# Changes to a minibinder against bacterial holo-[acyl-carrier-protein] synthase

The target is bacterial holo-[acyl-carrier-protein] synthase.

Target sequence: MIKGIGIDIVRIARMEQAIARWGTPFLTRIFHPEEIAYSQRQARPGQHFSARFAAKEALLKSLQTGIGSGIAWREIVVRTAPNGAPRLDLQGKARCIAEARGVRQIYLSLSHDQDYAIAQVILEGENR

Starting binder sequence: DKIAELFKAAKKLAEAIKNDKSREEILEAAEKFEKALKKLDEKEQKKLTKEEVAMVKELAELAKNEKNGKFTSLDRFLIIYVLFKQ

Computed backbone of the complex, before any changes:
Amino acid sequence: MIKGIGIDIVRIARMEQAIARWGTPFLTRIFHPEEIAYSQRQARPGQHFSARFAAKEALLKSLQTGIGSGIAWREIVVRTAPNGAPRLDLQGKARCIAEARGVRQIYLSLSHDQDYAIAQVILEGENR
Amino acid sequence: DKIAELFKAAKKLAEAIKNDKSREEILEAAEKFEKALKKLDEKEQKKLTKEEVAMVKELAELAKNEKNGKFTSLDRFLIIYVLFKQ
Repeated sequence: MIKGIGIDIVRIARMEQAIARWGTPFLTRIFHPEEIAYSQRQARPGQHFSARFAAKEALLKSLQTGIGSGIAWREIVVRTAPNGAPRLDLQGKARCIAEARGVRQIYLSLSHDQDYAIAQVILEGENR
Repeated sequence: DKIAELFKAAKKLAEAIKNDKSREEILEAAEKFEKALKKLDEKEQKKLTKEEVAMVKELAELAKNEKNGKFTSLDRFLIIYVLFKQ
């Protein structure tokens, strides 16, 4: 059963402007240290930060809870499998909320062009 | 004072966005912020700290994005981050 769907789009130049303006405190508020290390190693870090921001927002939309649920952005972690495929790893309160709603599987898809990064999240789980 | 009015208008814009007010209410708040910003001449703008200049630049970009239909979840995060320190 599909338990939720979320999508988000981020202008990469806007993310790059925000990073340049607000620096490390901004990054650490949103991203897990692993995500920062990965993104900073890439040819265009802002593209990867944008994709990860979009993934987190898409996850929050799919849960229909928003930030007010007490979920910290860093708890929604984008990891890369050995084959290069992105996936979501939920920690802390994000994990507890997803489990309480019967979510068994989380599907993540990322895409980008020169100007935008997009993420889609589908939550699958038990009938309830 | 004009600077106080500017940041008061900025806070009202952020609150309208945070509370999911109607598009008309958010546009009105954005226009009031831009009007308050235009009231500052160069001399008054020089009284702002570096941090306040960064905040005003961010808020101006956010207001522009709202008016042009380019406002995204990142813009919403940024106005809350900048003004409410979340």

All structures and outcomes here are computed predictions, plausible but untested by measurement.

## Glu58Lys

Binder Glu58, in helix 4, becomes lysine. The glutamate forms salt bridges with target Arg14 and Arg21, lies against Arg21 and Trp22, and hydrogen-bonds to Trp22.

The predicted effect of Glu58Lys on binding is strongly negative. The mutant has no reliable placement on the target, probably because a positive charge now faces the arginines that the acid attracted. The starting design remains the parent sequence.

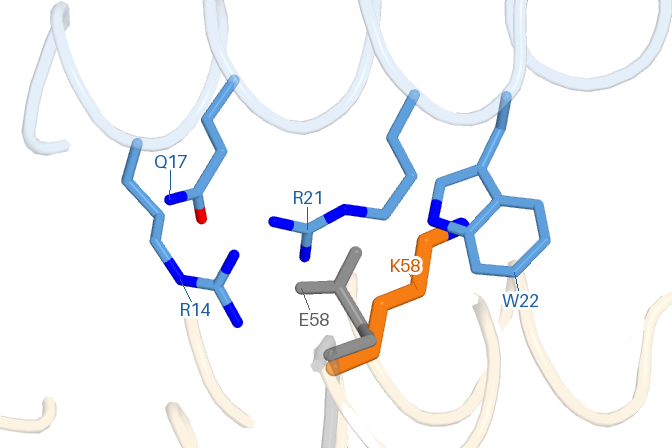
Glu58Lys is overlaid on the parent's pose, with the old side chain gray, the new one orange, and target Arg14, Gln17, Arg21 and Trp22 blue. In every panel, a dashed line is a polar contact in that particular model; only those that persist from model to model count as bonds in the text.

## Leu74Val and Asp75Glu

Both changes lie in binder helix 5. Leu74 rests against target Arg14, Met15 and Phe53, while Asp75 forms a salt bridge with Arg14.

The binder is altered by Leu74Val and Asp75Glu, and its modelled grip loosens greatly. No dependable bound arrangement emerges. Hydrophobicity and charge are conserved, so shape is the likely problem, whether from the shorter valine, the longer glutamate or both. Neither change is kept.

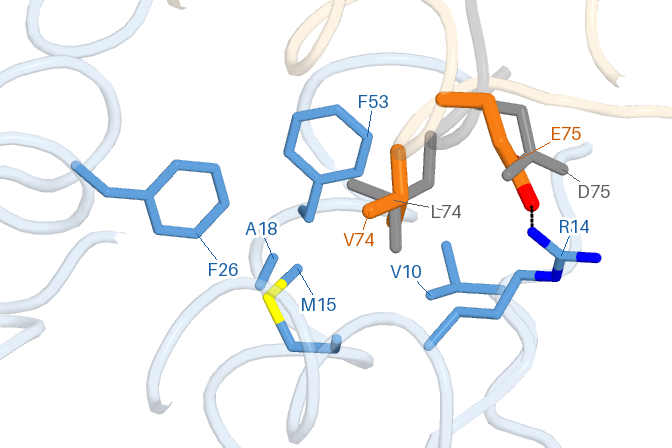
Leu74Val and Asp75Glu are shown with target Val10, Arg14, Met15, Ala18, Phe26 and Phe53.

## Met55Arg and Glu61Asp

In binder helix 4, Met55 only grazes target Trp22. Binder Glu61 forms a salt bridge with target Arg11 and leans on Arg14.

After Met55Arg and Glu61Asp, the predicted affinity is lower. Arg55 stays at the fringe of Trp22. Asp61 trades the old partners for a hydrogen bond to target Gln17 and a salt bridge with Arg21, and binder Ala54 loses contact with Arg21. The shorter acid may fit less well, or another arginine may be unwelcome near a positive surface. The parent sequence stands.

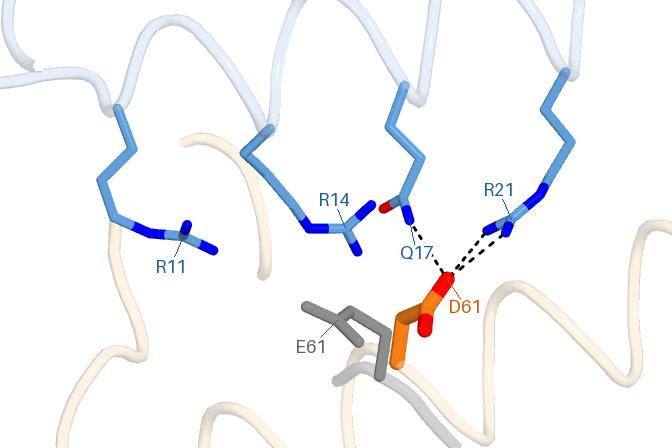
Glu61Asp is shown with target Arg11, Arg14, Gln17 and Arg21.

## Leu62Thr

Binder Leu62, in helix 4, scarcely reaches target Arg14. It becomes the smaller, polar threonine.

The Leu62Thr mutant, modelled with the target, is seemingly a stronger binder. Thr62 hydrogen-bonds to Arg14, and binder Lys70 settles against target Arg11. Binder Ala54 and Glu58 stop packing against target Arg21, and the salt bridge from binder Glu61 to Arg11 disappears. A hydroxyl probably suits the charged end of Arg14 better than a hydrocarbon does, enough to outweigh these losses. Leu62Thr enters the parent sequence.

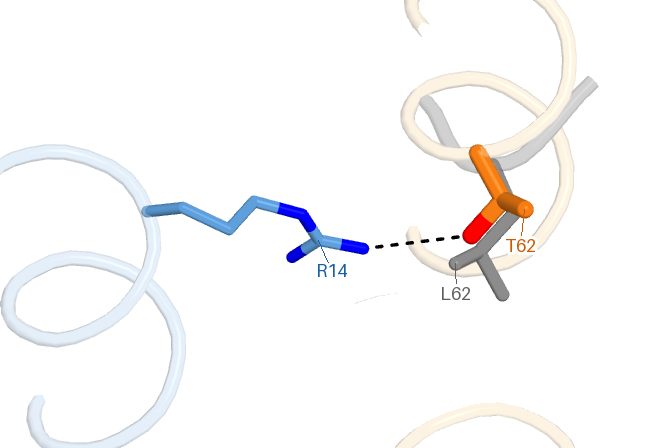
Leu62Thr is shown beside target Arg14.

## Glu58Lys in the Thr62 background

Lysine replaces binder Glu58 again. In this parent, the glutamate pairs with target Arg14 and Arg21 and meets Trp22 through packing and a hydrogen bond.

The computed effect of Glu58Lys on binding is severely negative. The mutant cannot be placed with confidence, suggesting that Thr62 does not compensate for a reversed charge beside the arginines. The change is discarded.

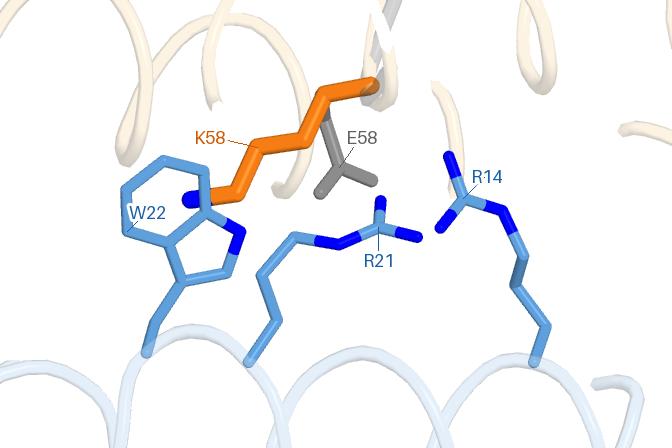
Glu58Lys is overlaid on the parent's pose with target Arg14, Arg21 and Trp22.

## Leu74Val and Phe77Ile

In binder helix 5, Leu74 contacts target Arg14, Met15 and Phe53. Binder Phe77 sits among target Phe26, Ile30, Phe53 and Trp73.

Leu74Val and Phe77Ile together loosen the binder's predicted grip. Val74 exchanges Phe53 for target Val10, and Ile77 no longer reaches Phe26 or Ile30. Binder Thr72 gains contacts with Val10 and the target Arg11 backbone, binder Leu78 meets Arg14, and binder Glu61 leaves target Gln17. The smaller side chains probably underfill the hydrophobic patch, though their separate costs are unknown. Both changes are dropped.

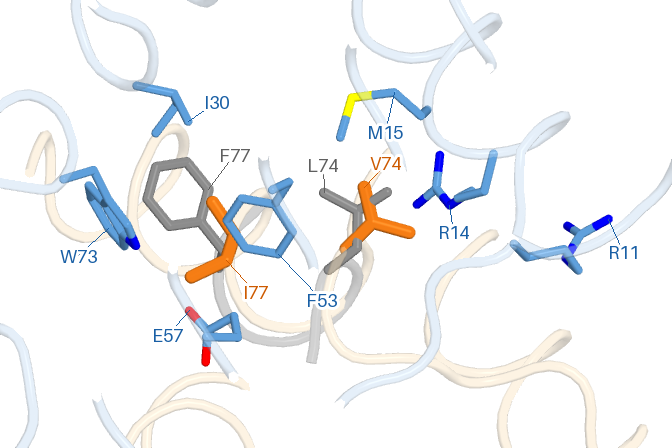
Leu74Val and Phe77Ile are shown with target Arg11, Arg14, Met15, Ile30, Phe53, Glu57 and Trp73.

## Leu78Tyr

Binder Leu78, in helix 5, fits against target Ala18 and Phe26.

After Leu78Tyr, the expected affinity is much lower, and no convincing complex forms in the prediction. Tyrosine's rigid ring may be too large for this space, and its hydroxyl may be buried without a partner. The parent sequence keeps leucine.

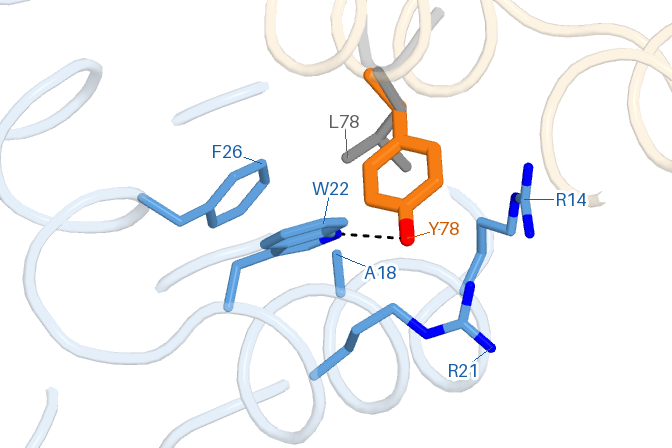
Leu78Tyr is shown with target Arg14, Ala18, Arg21, Trp22 and Phe26.

## Lys57Glu

This change reverses the charge of binder Lys57, a helix 4 residue that just brushes target Arg21.

Modelled in the complex, the Lys57Glu mutant seems about as strong a binder as its parent. The new glutamate forms a salt bridge with Arg21, against which binder Ala54 and Glu58 pack again, while binder Lys70 slips off target Arg11. These shifts may offset each other, and an exposed salt bridge often adds little. The change is not kept here.

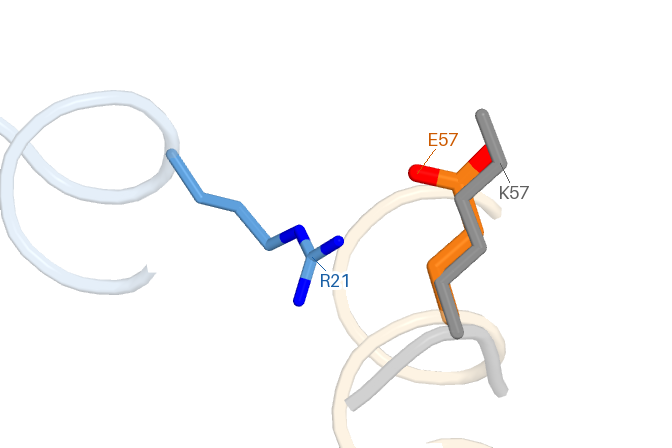
Lys57Glu is shown beside target Arg21.

## Ala54Leu

Binder Ala54, in helix 4, touches target Trp22 and becomes the larger leucine.

The predicted effect of Ala54Leu on binding is roughly neutral. Leu54 reaches target Arg21 as well as Trp22. The site apparently has room for extra bulk but gains little from it, so the parent sequence retains alanine.

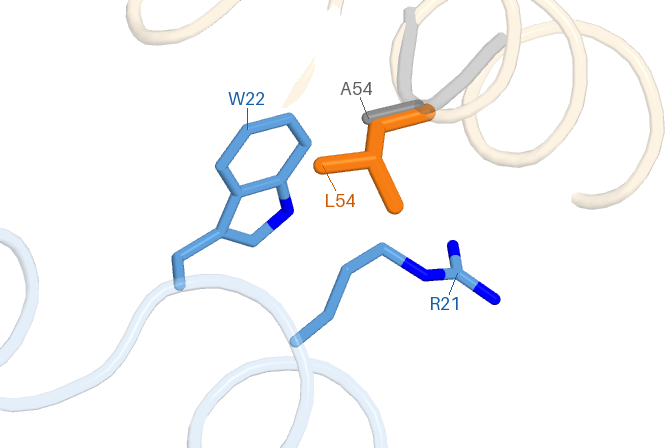
Ala54Leu is shown with target Arg21 and Trp22.

## Lys57Glu and Glu58Asp

Binder Lys57 makes only glancing contact with target Arg21. Its neighbour Glu58 bridges target Arg14 and Arg21 and both touches and hydrogen-bonds to Trp22.

The binder is altered by Lys57Glu and Glu58Asp, and its computed grip tightens. Binder Glu57 pairs with Arg21. Asp58 preserves the glutamate's interactions, adding packing against Arg21 and a backbone hydrogen bond with Arg14. Binder Met55 now rests on Trp22, and binder Leu78 on Arg14.

Since Lys57Glu alone makes little difference, the gain probably depends on Asp58, by itself or in combination. The shorter acid may let helix 4 sit closer to the target. Both changes join the parent sequence.

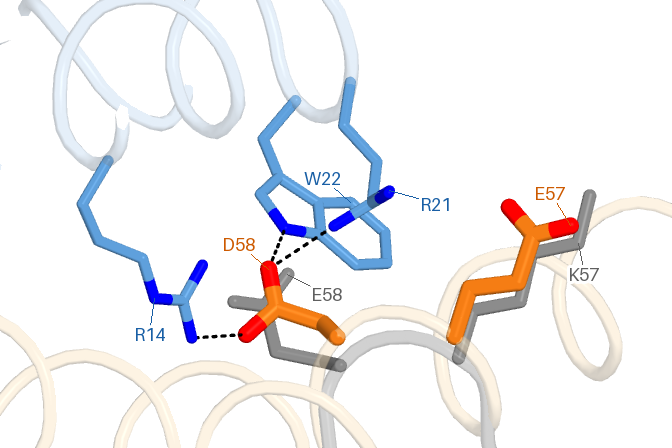
Glu58Asp and Lys57Glu are shown with target Arg14, Arg21 and Trp22.

## Ser73Glu and Leu78Glu

In binder helix 5, Ser73 hydrogen-bonds to target Asp8 and touches the target's own Glu57. Binder Leu78 lies against target Arg14, Ala18 and Phe26.

After Ser73Glu and Leu78Glu, the predicted affinity is far lower, and the binder's position becomes uncertain. Either change could be responsible: Glu73 would face other acids, while Glu78 would bury a charge against a largely nonpolar surface. Neither is carried forward.

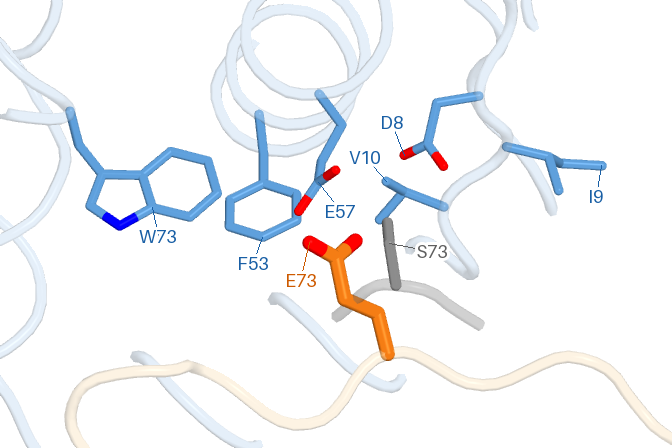
Ser73Glu is overlaid on the parent's pose with target Asp8, Ile9, Val10, Phe53, Glu57 and Trp73.

## Met55Gln

Binder Met55, now resting on target Trp22, becomes glutamine, which is similar in length but polar.

The modelled Met55Gln mutant is seemingly little different as a binder. Gln55 only skims Trp22, which suggests that the methionine contact contributes little. The parent sequence is unchanged.

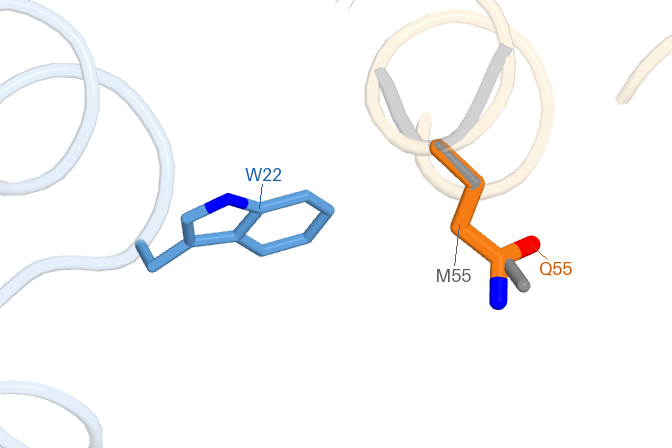
Met55Gln is shown beside target Trp22.

## Lys70Ala

Binder Lys70 lies in the loop before helix 5 and, in this parent, hardly contacts target Arg11.

The expected effect of Lys70Ala on binding is about neutral. Ala70 is similarly marginal to Arg11, so the long, charged side chain appears dispensable. The change is not adopted.

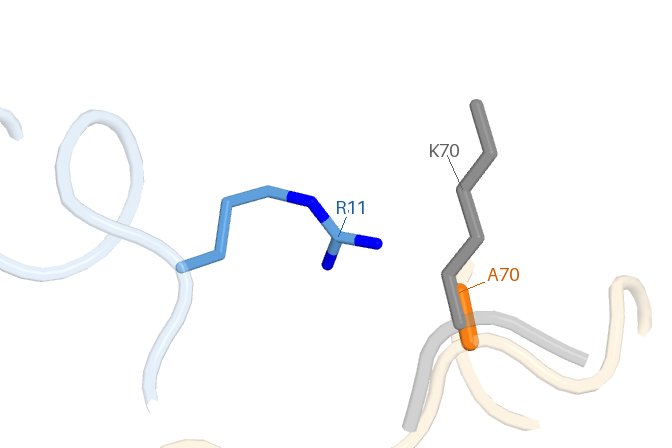
Lys70Ala is shown beside target Arg11.

## Glu61Lys and Val82Ile

Binder Glu61, in helix 4, leans on target Arg14. Binder Val82, in helix 5, touches target Trp22.

With Glu61Lys and Val82Ile, the binder's predicted grip loosens. Each new residue keeps the same partner, so the contacts do not explain the result. Repulsion between Lys61 and the target's arginines is plausible, but crowding by Ile82 cannot be excluded. The parent sequence stands.

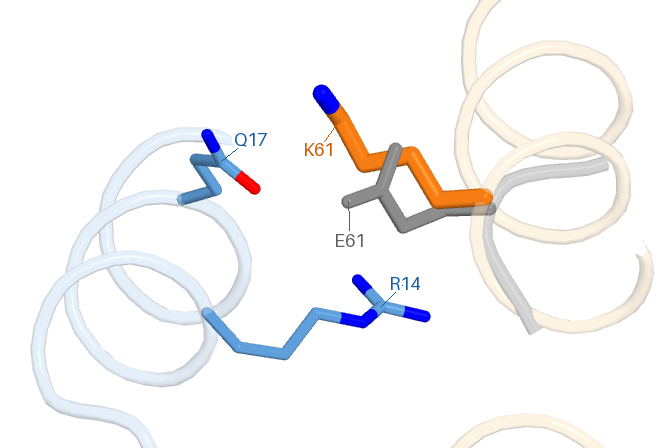
Glu61Lys is shown with target Arg14 and Gln17.

## Glu66Val and Tyr81Trp

Binder Glu66, in helix 4, has no lasting contact with the target. Binder Tyr81, in helix 5, lies against target Trp22, Phe26 and Arg29 and hydrogen-bonds to the Phe26 backbone.

After Glu66Val and Tyr81Trp, the computed affinity is higher. Val66 likewise finds no steady partner. Trp81 gives up the hydrogen bond but keeps the packing and extends it to target Pro25, while binder Phe77 gains contact with Arg29. Broader coverage by the indole ring is the likelier explanation, although an indirect contribution from Val66 remains possible. Both changes enter the parent sequence.

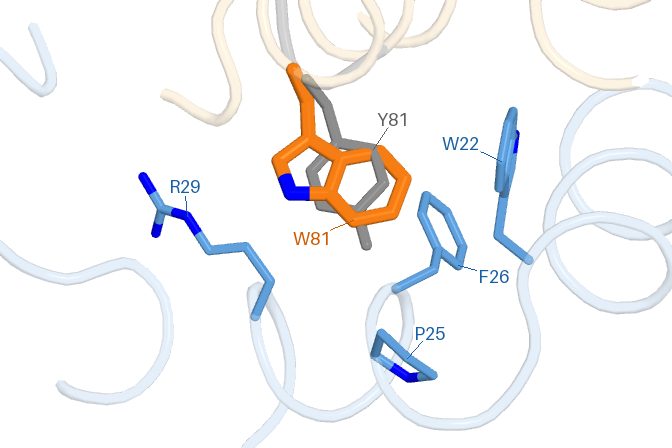
Tyr81Trp is shown with target Trp22, Pro25, Phe26 and Arg29.

## Ala54Ile and Trp81Leu

Binder Ala54 touches target Arg21 and Trp22. Binder Trp81 spans target Trp22, Pro25, Phe26 and Arg29.

Modelled with the target, the mutant carrying Ala54Ile and Trp81Leu is seemingly a much weaker binder. Ile54 keeps the alanine's partners, whereas Leu81 retains only Trp22. Losing the broad ring is the probable cause, especially as position 54 tolerates leucine, but isoleucine branches differently and is not tested alone. Both changes are rejected.

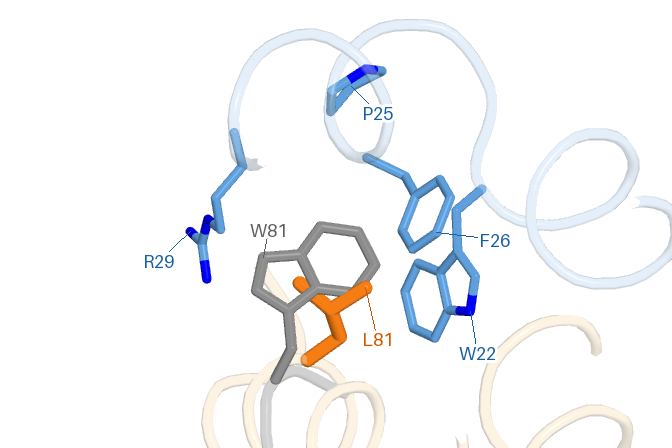
Trp81Leu is shown with target Trp22, Pro25, Phe26 and Arg29.

## The resulting design

The best design carries Lys57Glu, Glu58Asp, Leu62Thr, Glu66Val and Tyr81Trp. It is predicted to bind far better than the starting design, with a confidently modelled interface.

Final binder sequence: DKIAELFKAAKKLAEAIKNDKSREEILEAAEKFEKALKKLDEKEQKKLTKEEVAMVEDLAETAKNVKNGKFTSLDRFLIIWVLFKQ

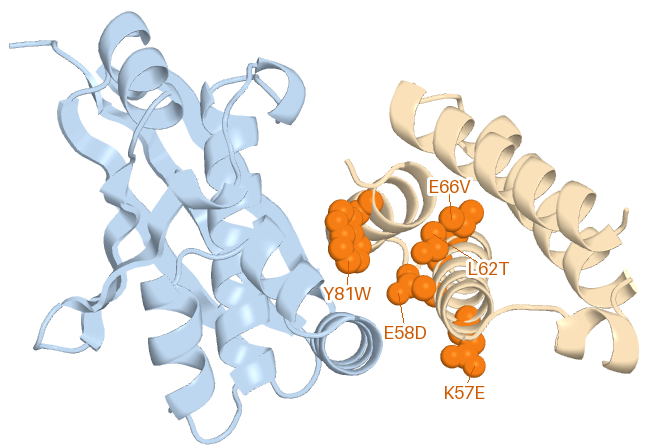
The whole final complex is shown with the target pale blue, the binder pale orange, and side chains that differ from the start as orange spheres.

## What this target wants from a binder

Around target Arg14 and Arg21, the predictions favor acids and hydrogen-bonding groups. Binder position 58 is central, and does best as aspartate accompanied by binder Glu57. Binder Thr62 and Asp75 supply further polar partners for Arg14, with binder Glu61 alongside.

Along binder helix 5, the predictions favor hydrophobic side chains of well-matched size. Leu74 covers target Met15 and Phe53, and Leu78 fits against target Ala18 and Phe26. Binder Phe77 fills the patch formed by target Phe26, Ile30, Phe53 and Trp73, while a large aromatic at binder position 81 spreads over target Trp22, Pro25, Phe26 and Arg29. The binder's small, neutral Ser73 appears suited to target Asp8 and Glu57.

The clearest things to avoid in the binder are lysine at 58 and tyrosine at 78, each a large predicted loss on its own. Paired changes also argue, less directly, against smaller side chains at 74, 77 and 81, glutamate at 73 or 78, and aspartate or lysine at 61. The single changes tried at peripheral positions 54, 55 and 70 leave predicted binding about the same.